The target is a bacterial DUF4248 domain-containing protein, and the binder is an antibody Fv, with residues numbered sequentially along each chain.

Target: MSAVAEPDYERVAHAHQVAIYRAMTPQQRLQLGLRMNRTMRTLLAAGFRARHPAWTKAEVQRAVSDRILHARTG

Starting design, VH and VL: VH: QVQLQESGGDLVKPGGSLRLSCAASGFIFIMYPMNWVRQAPGKGLEWLSSIDSLFGYINYADSVKGRFTISRDNAKNSLYLQMNSLRAEDTAVYYCARLEKTEIGDIYAEYWGQGTLVTVSS VL: QSALTQPPSASGSPGQSVTISCTGTSSDIGGSDYVSWYQQHPGKAPKLMIYEDSKRPSGVPDRFSGSKSGNTASLTVSGLQAEDEADYFCSSNAGGFTLVFGGGTKLTVL

Modelled complex:
Amino acid sequence: MSAVAEPDYERVAHAHQVAIYRAMTPQQRLQLGLRMNRTMRTLLAAGFRARHPAWTKAEVQRAVSDRILHARTG
Amino acid sequence: QVQLQESGGDLVKPGGSLRLSCAASGFIFIMYPMNWVRQAPGKGLEWLSSIDSLFGYINYADSVKGRFTISRDNAKNSLYLQMNSLRAEDTAVYYCARLEKTEIGDIYAEYWGQGTLVTVSS
Amino acid sequence: QSALTQPPSASGSPGQSVTISCTGTSSDIGGSDYVSWYQQHPGKAPKLMIYEDSKRPSGVPDRFSGSKSGNTASLTVSGLQAEDEADYFCSSNAGGFTLVFGGGTKLTVL
Repeated sequence: MSAVAEPDYERVAHAHQVAIYRAMTPQQRLQLGLRMNRTMRTLLAAGFRARHPAWTKAEVQRAVSDRILHARTG
Repeated sequence: QVQLQESGGDLVKPGGSLRLSCAASGFIFIMYPMNWVRQAPGKGLEWLSSIDSLFGYINYADSVKGRFTISRDNAKNSLYLQMNSLRAEDTAVYYCARLEKTEIGDIYAEYWGQGTLVTVSS
Repeated sequence: QSALTQPPSASGSPGQSVTISCTGTSSDIGGSDYVSWYQQHPGKAPKLMIYEDSKRPSGVPDRFSGSKSGNTASLTVSGLQAEDEADYFCSSNAGGFTLVFGGGTKLTVL
């Protein structure tokens, strides 16, 4: 069963990281890391837009950045 | 050198089922979100569903939610669309496409397959 | 999600410029969403012509240009050529990895 029904981003990201790294060049591994960060930011933004449909792009972006900062400190 | 090739389009009766496939090559498949888009004869493009494996994202258009299921097999570099409870209005050319997400937030369909025709008729 | 409105047709003579509009109906997607444009010849798959409102992928001639002001995006085709006769679709992001397409504009080269 996929993680789609109840995504655990940390667990799913770790499993995907391991599988992908085994087949990659160093440049591809860097590209993967950048893409995972971008995807995480995209999904956070989608969640904020869904909960706050009147927010501007700037407000959504600020909320995404704040959430990432607090996750790093927590 | 990116290539996407759909297959599985066929003539089916209303209420029937069909599974479309999209074979991908020339890129590291799991890194990219993928989607299905259809085009009824003489009509415009309609987004149907998108899937990204990095965090398990899936979403569907209201017109197909509950009837269609998107999936991917990252070991086989393949994208799928399971279509159930087919209706005449599902008649269309079905395209798979690779999505790109830029750092500044744009999303677009960078590469497209050539499409596969699904005809739903009595 | 907002619908994207395009004129159903546009036309111009060889060598002229034509502009196709694409208007969102509201700011429910955030008001600053990026627009992409696709060209589709009969019987062929769509081809990306413009992304990020105004950028061209490699291989797209610079006579195709995109711009956006407010909730209206524009694709301008200058120096019209016969092969530019095609359908043109705008598209924007509707959240996550979801796309919304305009209804399409048939460009005729007279």

Nobody measured binding here: the structures, and every effect described below, were computed by a structure prediction model.

The first step tried G56R in VH, and the result was level with the template, which stayed as it was. G56 sits in CDR-H2 and had no steady contact with the target. The arginine that replaced it found none either, despite its length and charge. A side chain that reaches nothing on the target can be expected to change little, and that is probably what happened here.

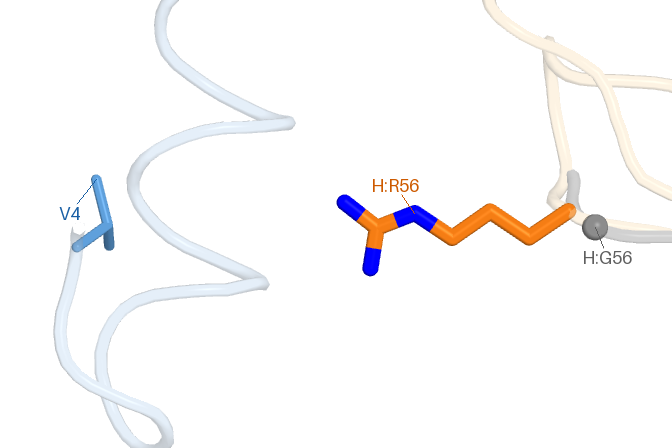
VH G56R in close-up, with the old side chain in gray, the new one in orange and the target's V4 in blue. In every panel, a dashed line is a polar contact in that particular model; a bond that most other predictions lack is treated as absent in the text.

The second step moved two residues back along CDR-H2 with L54D in VH. The variant was a poorer predicted binder than the template, so L54 was kept. That leucine had been nestled against the target's R35, M36 and T39. The model did not settle on a position for the aspartate. A likely reason is that a small, charged side chain cannot replace the greasy surface that leucine offered to M36, even with an arginine nearby.

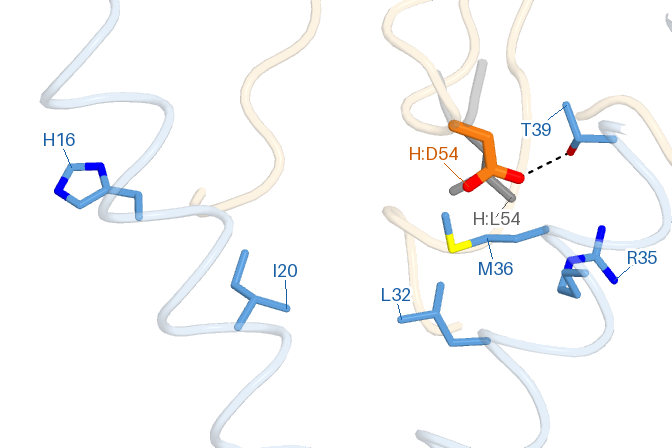
VH L54D beside the target's H16, I20, L32, R35, M36 and T39.

Next came F55Y in VH, the neighboring CDR-H2 position. This was a better predicted binder, and it became the new template. F55 had been in contact with the target's Y9, A13, M36, T39, M40 and L43. Y55 gave up Y9 and A13 but held the other four, and its side chain gained a hydrogen bond to the backbone of M36. Tyrosine keeps the aromatic ring and adds a hydroxyl, so the extra hydrogen bond plausibly outweighed the lost contacts.

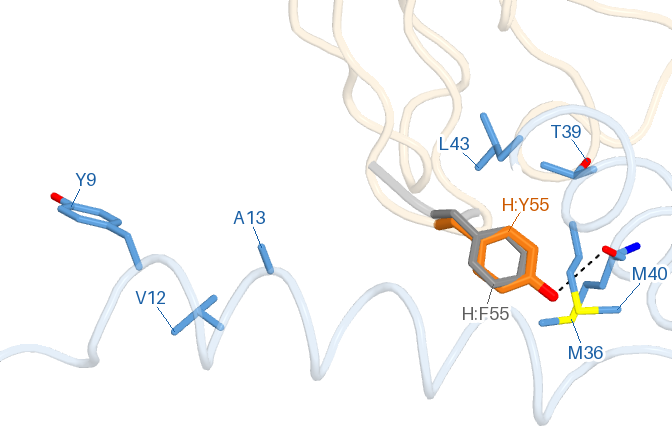
VH F55Y among the target's Y9, V12, A13, M36, T39, M40 and L43.

The following step made the reverse kind of change at another CDR-H2 position: Y57F in VH, which takes a hydroxyl away. It scored below the template and was dropped. Y57 had rested against the target's L43, whereas the phenylalanine had no position the model was sure of. The contacts don't really explain the loss, since phenylalanine is also aromatic and no hydrogen bond from Y57 to the target had been seen.

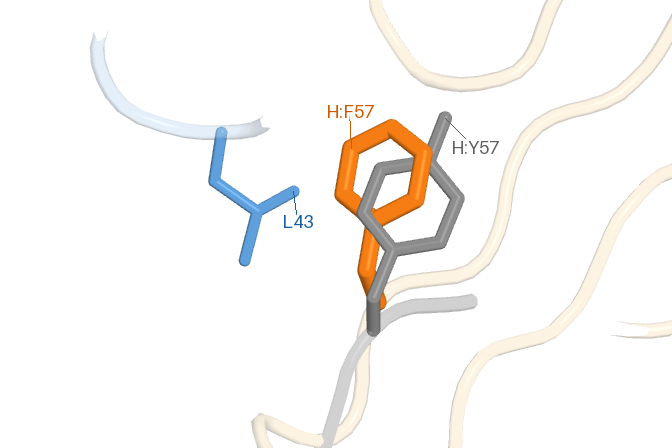
VH Y57F next to the target's L43.

In CDR-H3, the substitution E100L in VH was inferior by the score, and by a large margin, so E100 stayed. The glutamate had formed a salt bridge with the target's R35. Leucine carries no charge and cannot form one, and the model gave it no dependable placement. Losing a negative charge that faced a positive one is the simplest explanation for so large a predicted drop.

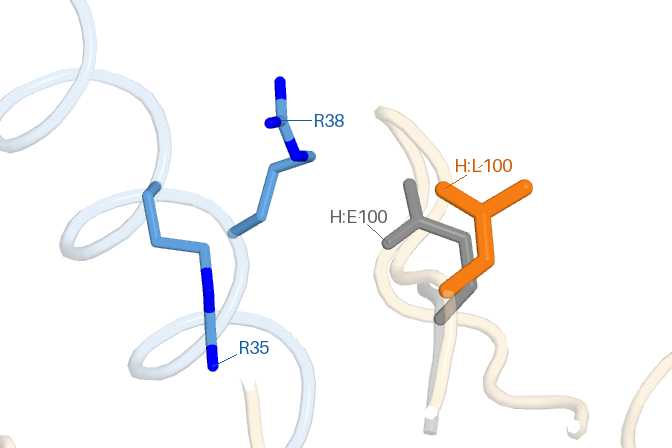
VH E100L near the target's R35 and R38.

The light chain was tested next, with D53N in CDR-L2 of VL. The change made for a poorer predicted binder, and the template kept its aspartate. D53 had been paired in a salt bridge with the target's K57. Asparagine is almost the same size but neutral, and its placement was uncertain. Because the two side chains are so alike in shape, the missing charge is the likeliest cause.

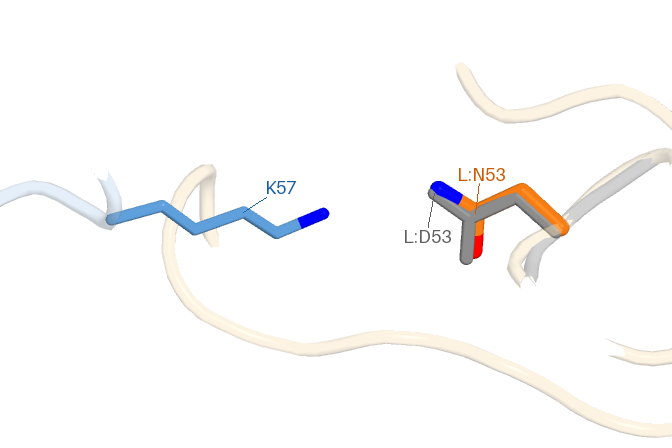
VL D53N, laid onto the earlier design's pose, with the target's K57.

Attention then returned to CDR-H2 for Y55D in VH, at the position where tyrosine had replaced phenylalanine. The aspartate variant scored far below the template, and Y55 remained. The tyrosine had touched the target's M36, T39, M40 and L43 while its side chain hydrogen-bonded to the backbone of M36. No reliable position emerged for aspartate. It has no ring and brings a charge to a largely greasy patch, which probably accounts for the fall.

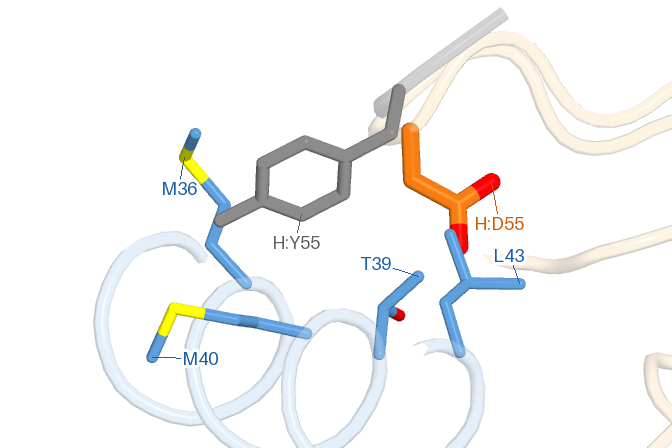
VH Y55D, laid onto the earlier design's pose, with the target's M36, T39, M40 and L43.

Y32G in VH, a CDR-H1 substitution, was likewise much inferior by the score and was not carried forward. In the template, Y32 lay against the target's R35. Glycine has no side chain to put there, and the model was unsure how the altered residue would sit. The large predicted loss probably reflects the missing aromatic bulk, although one substitution to glycine cannot say whether some other large residue would have served.

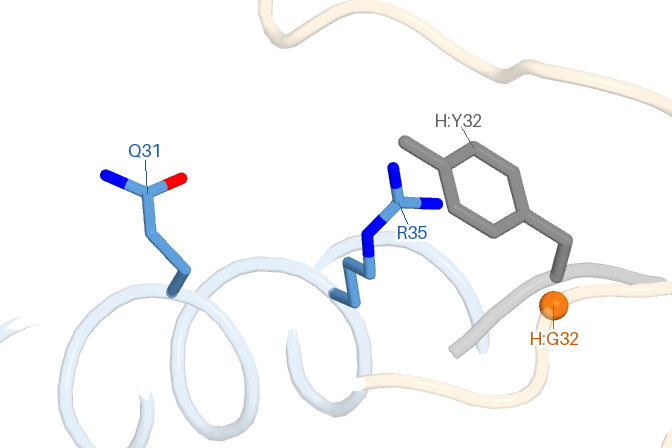
VH Y32G close to the target's Q31 and R35.

K101R in VH exchanged one positive side chain for another in CDR-H3. The result was a poorer predicted binder, and the lysine was retained. K101 had a mixed set of contacts: it touched the target's R38, T39 and T42 and hydrogen-bonded to T39, but it also sat near R35, which carries the same charge. Arginine is bulkier and still positive, so it would not be expected to ease that repulsion, and the model did not place it with confidence.

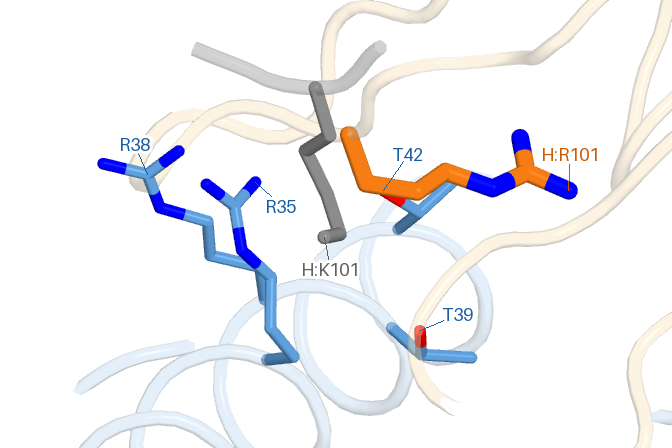
VH K101R with the target's R35, R38, T39 and T42.

Over in CDR-L1, D33L in VL was superior by the score, and the leucine went into the template. This one is less intuitive, because D33 had made a salt bridge with the target's R49. L33 instead lay against R49, and its backbone hydrogen-bonded to K57. Elsewhere, VH I30 gained contact with I20 and VH D52 gained a hydrogen bond to T39, while VL S32 lost its contact with K57. Leucine can pack against the carbon-rich part of an arginine, but the gain may owe as much to the shifts elsewhere.

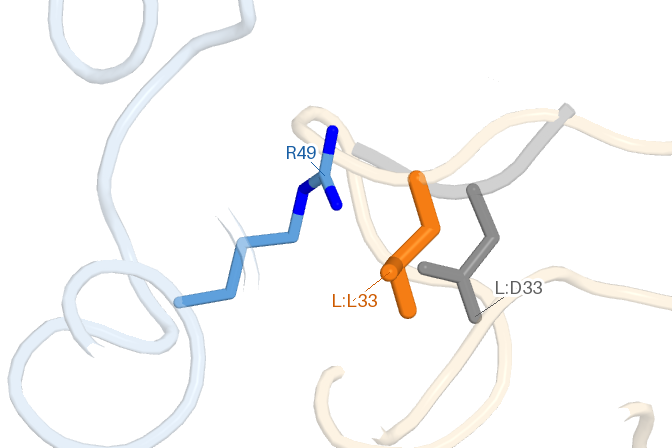
VL D33L alongside the target's R49.

I28D in VH put a charge at a greasy position in CDR-H1. It scored below the template, so I28 was kept. The isoleucine had been resting on the target's Q28; the aspartate made only slight contact with that same residue. Aspartate is smaller and charged, and Q28 is neutral, so there was no opposite charge there to repay the lost packing.

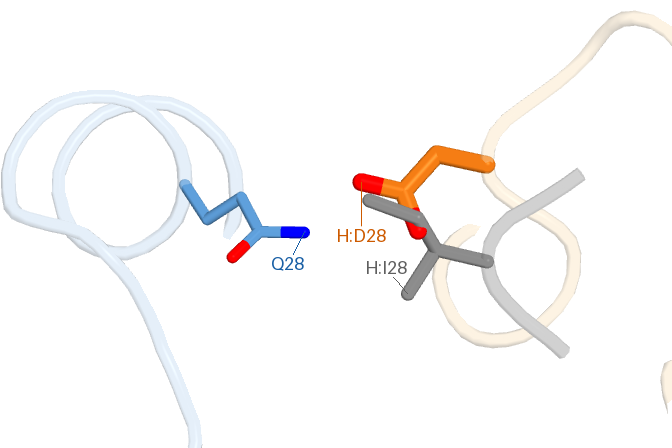
VH I28D and the target's Q28.

The same position was then given a milder change, I28V in VH, and the two designs came out about even. The template was left alone. Valine brushed lightly against the target's M24 and Q28, where isoleucine had packed more firmly on Q28. Set beside the aspartate result, this suggests that staying uncharged and greasy matters more here than the exact size of the side chain.

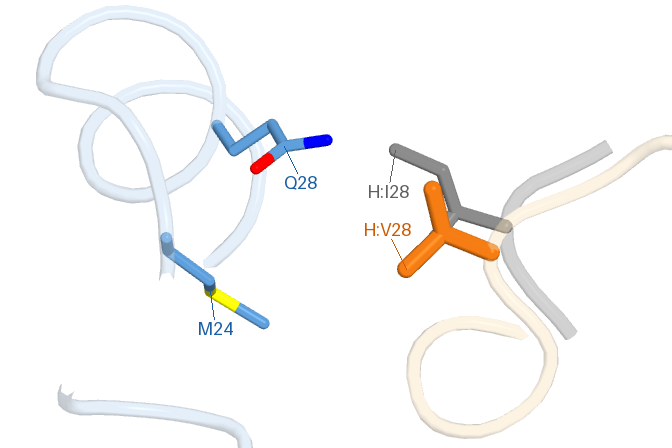
VH I28V with the target's M24 and Q28.

Still in CDR-H1, M31I in VH was a poorer predicted binder than the template, and M31 stayed in place. The methionine had reached five target residues: M24, Q28, Q31, L32 and R35. Isoleucine kept only L32 and R35, and the hydrogen bond between VH D52 and T39 disappeared as well. Both side chains are greasy, so the shorter reach of isoleucine is the probable difference.

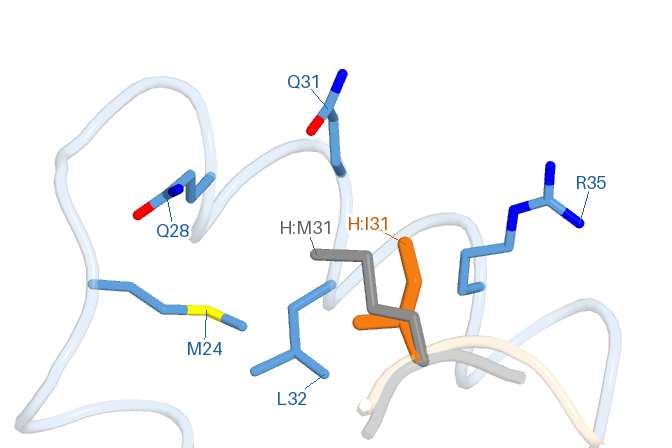
VH M31I surrounded by the target's M24, Q28, Q31, L32 and R35.

D52Q in VH, in CDR-H2, was also inferior by the score, leaving the template unchanged. D52 had hydrogen-bonded to the target's T39. Glutamine could in principle do the same, yet it made only glancing contact with T39, and VH Y55 lost its contact with M40. The longer, neutral side chain may simply have fitted less well, though the contacts do not settle whether length or charge was to blame.

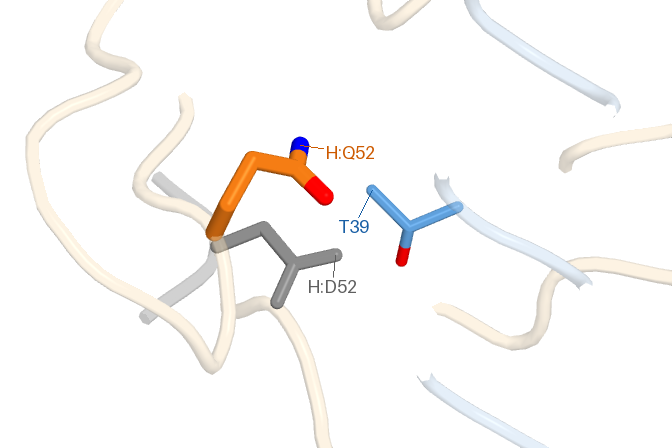
VH D52Q by the target's T39.

K101T in VH returned to the CDR-H3 position where arginine had been tried. The threonine variant scored far above the template and replaced it. K101 had hydrogen-bonded to T39 with its side chain and to R38 through its backbone, while sitting close to the like-charged R35. T101 packed against R38 and T42 instead. Several contacts vanished elsewhere: the D52 hydrogen bond to T39, a salt bridge from VH E103 to R38, and the packing of VH I107 on T42. A tally of contacts therefore doesn't explain the gain. Relief from crowding positive charges together is a reasonable inference, and it fits the poor showing of arginine.

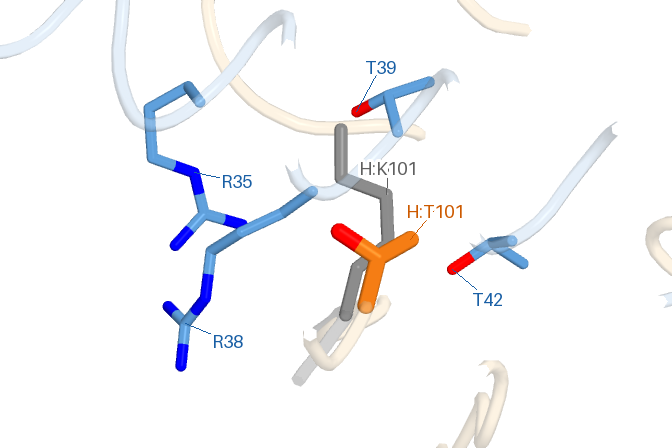
VH K101T with the target's R35, R38, T39 and T42.

That last variant was the best design overall. It carried F55Y + K101T in VH and D33L in VL, and it scored far above the starting antibody, though the model was only moderately confident in its interface.

Final design, VH and VL: VH: QVQLQESGGDLVKPGGSLRLSCAASGFIFIMYPMNWVRQAPGKGLEWLSSIDSLYGYINYADSVKGRFTISRDNAKNSLYLQMNSLRAEDTAVYYCARLETTEIGDIYAEYWGQGTLVTVSS VL: QSALTQPPSASGSPGQSVTISCTGTSSDIGGSLYVSWYQQHPGKAPKLMIYEDSKRPSGVPDRFSGSKSGNTASLTVSGLQAEDEADYFCSSNAGGFTLVFGGGTKLTVL

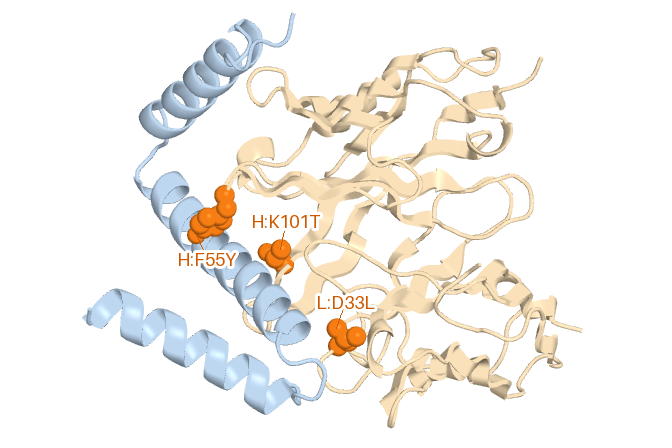
The whole final complex, with the target in pale blue, the binder in pale orange and the side chains that differ from the start shown as orange spheres.

What do the predictions favor against this target? Its helical face mixes greasy residues such as M36, M40 and L43 with a strongly positive group that includes R35, R38, R49 and K57. A binder seems to need both kinds of partner, each in the right place.

In VH, position 55 favors an aromatic residue, with tyrosine ahead of phenylalanine and aspartate very poor. Position 54 favors leucine over aspartate, and position 31 the long, greasy methionine over isoleucine. Position 28 accepts isoleucine or valine but not aspartate. Tyrosine did better than glycine at 32 and better than phenylalanine at 57, the latter for reasons the contacts leave open.

Charge needs more care. Negative residues did well facing the positive group at VH E100, which bridged both R35 and R38 in the final model, and at VL D53, which paired with K57. At VH 101, small, neutral threonine was much preferred to lysine, and arginine was worse still, so extra positive charge beside R35 and R38 is best avoided. Yet a negative charge was not always the answer: at VL 33, leucine beat aspartate even though it gave up a salt bridge with R49.

Two positions call for less certainty. VH D52 outscored glutamine, but its hydrogen bond to T39 was absent from the best design, so that bond is clearly not essential. VH 56 touched nothing, and changing it made no real difference.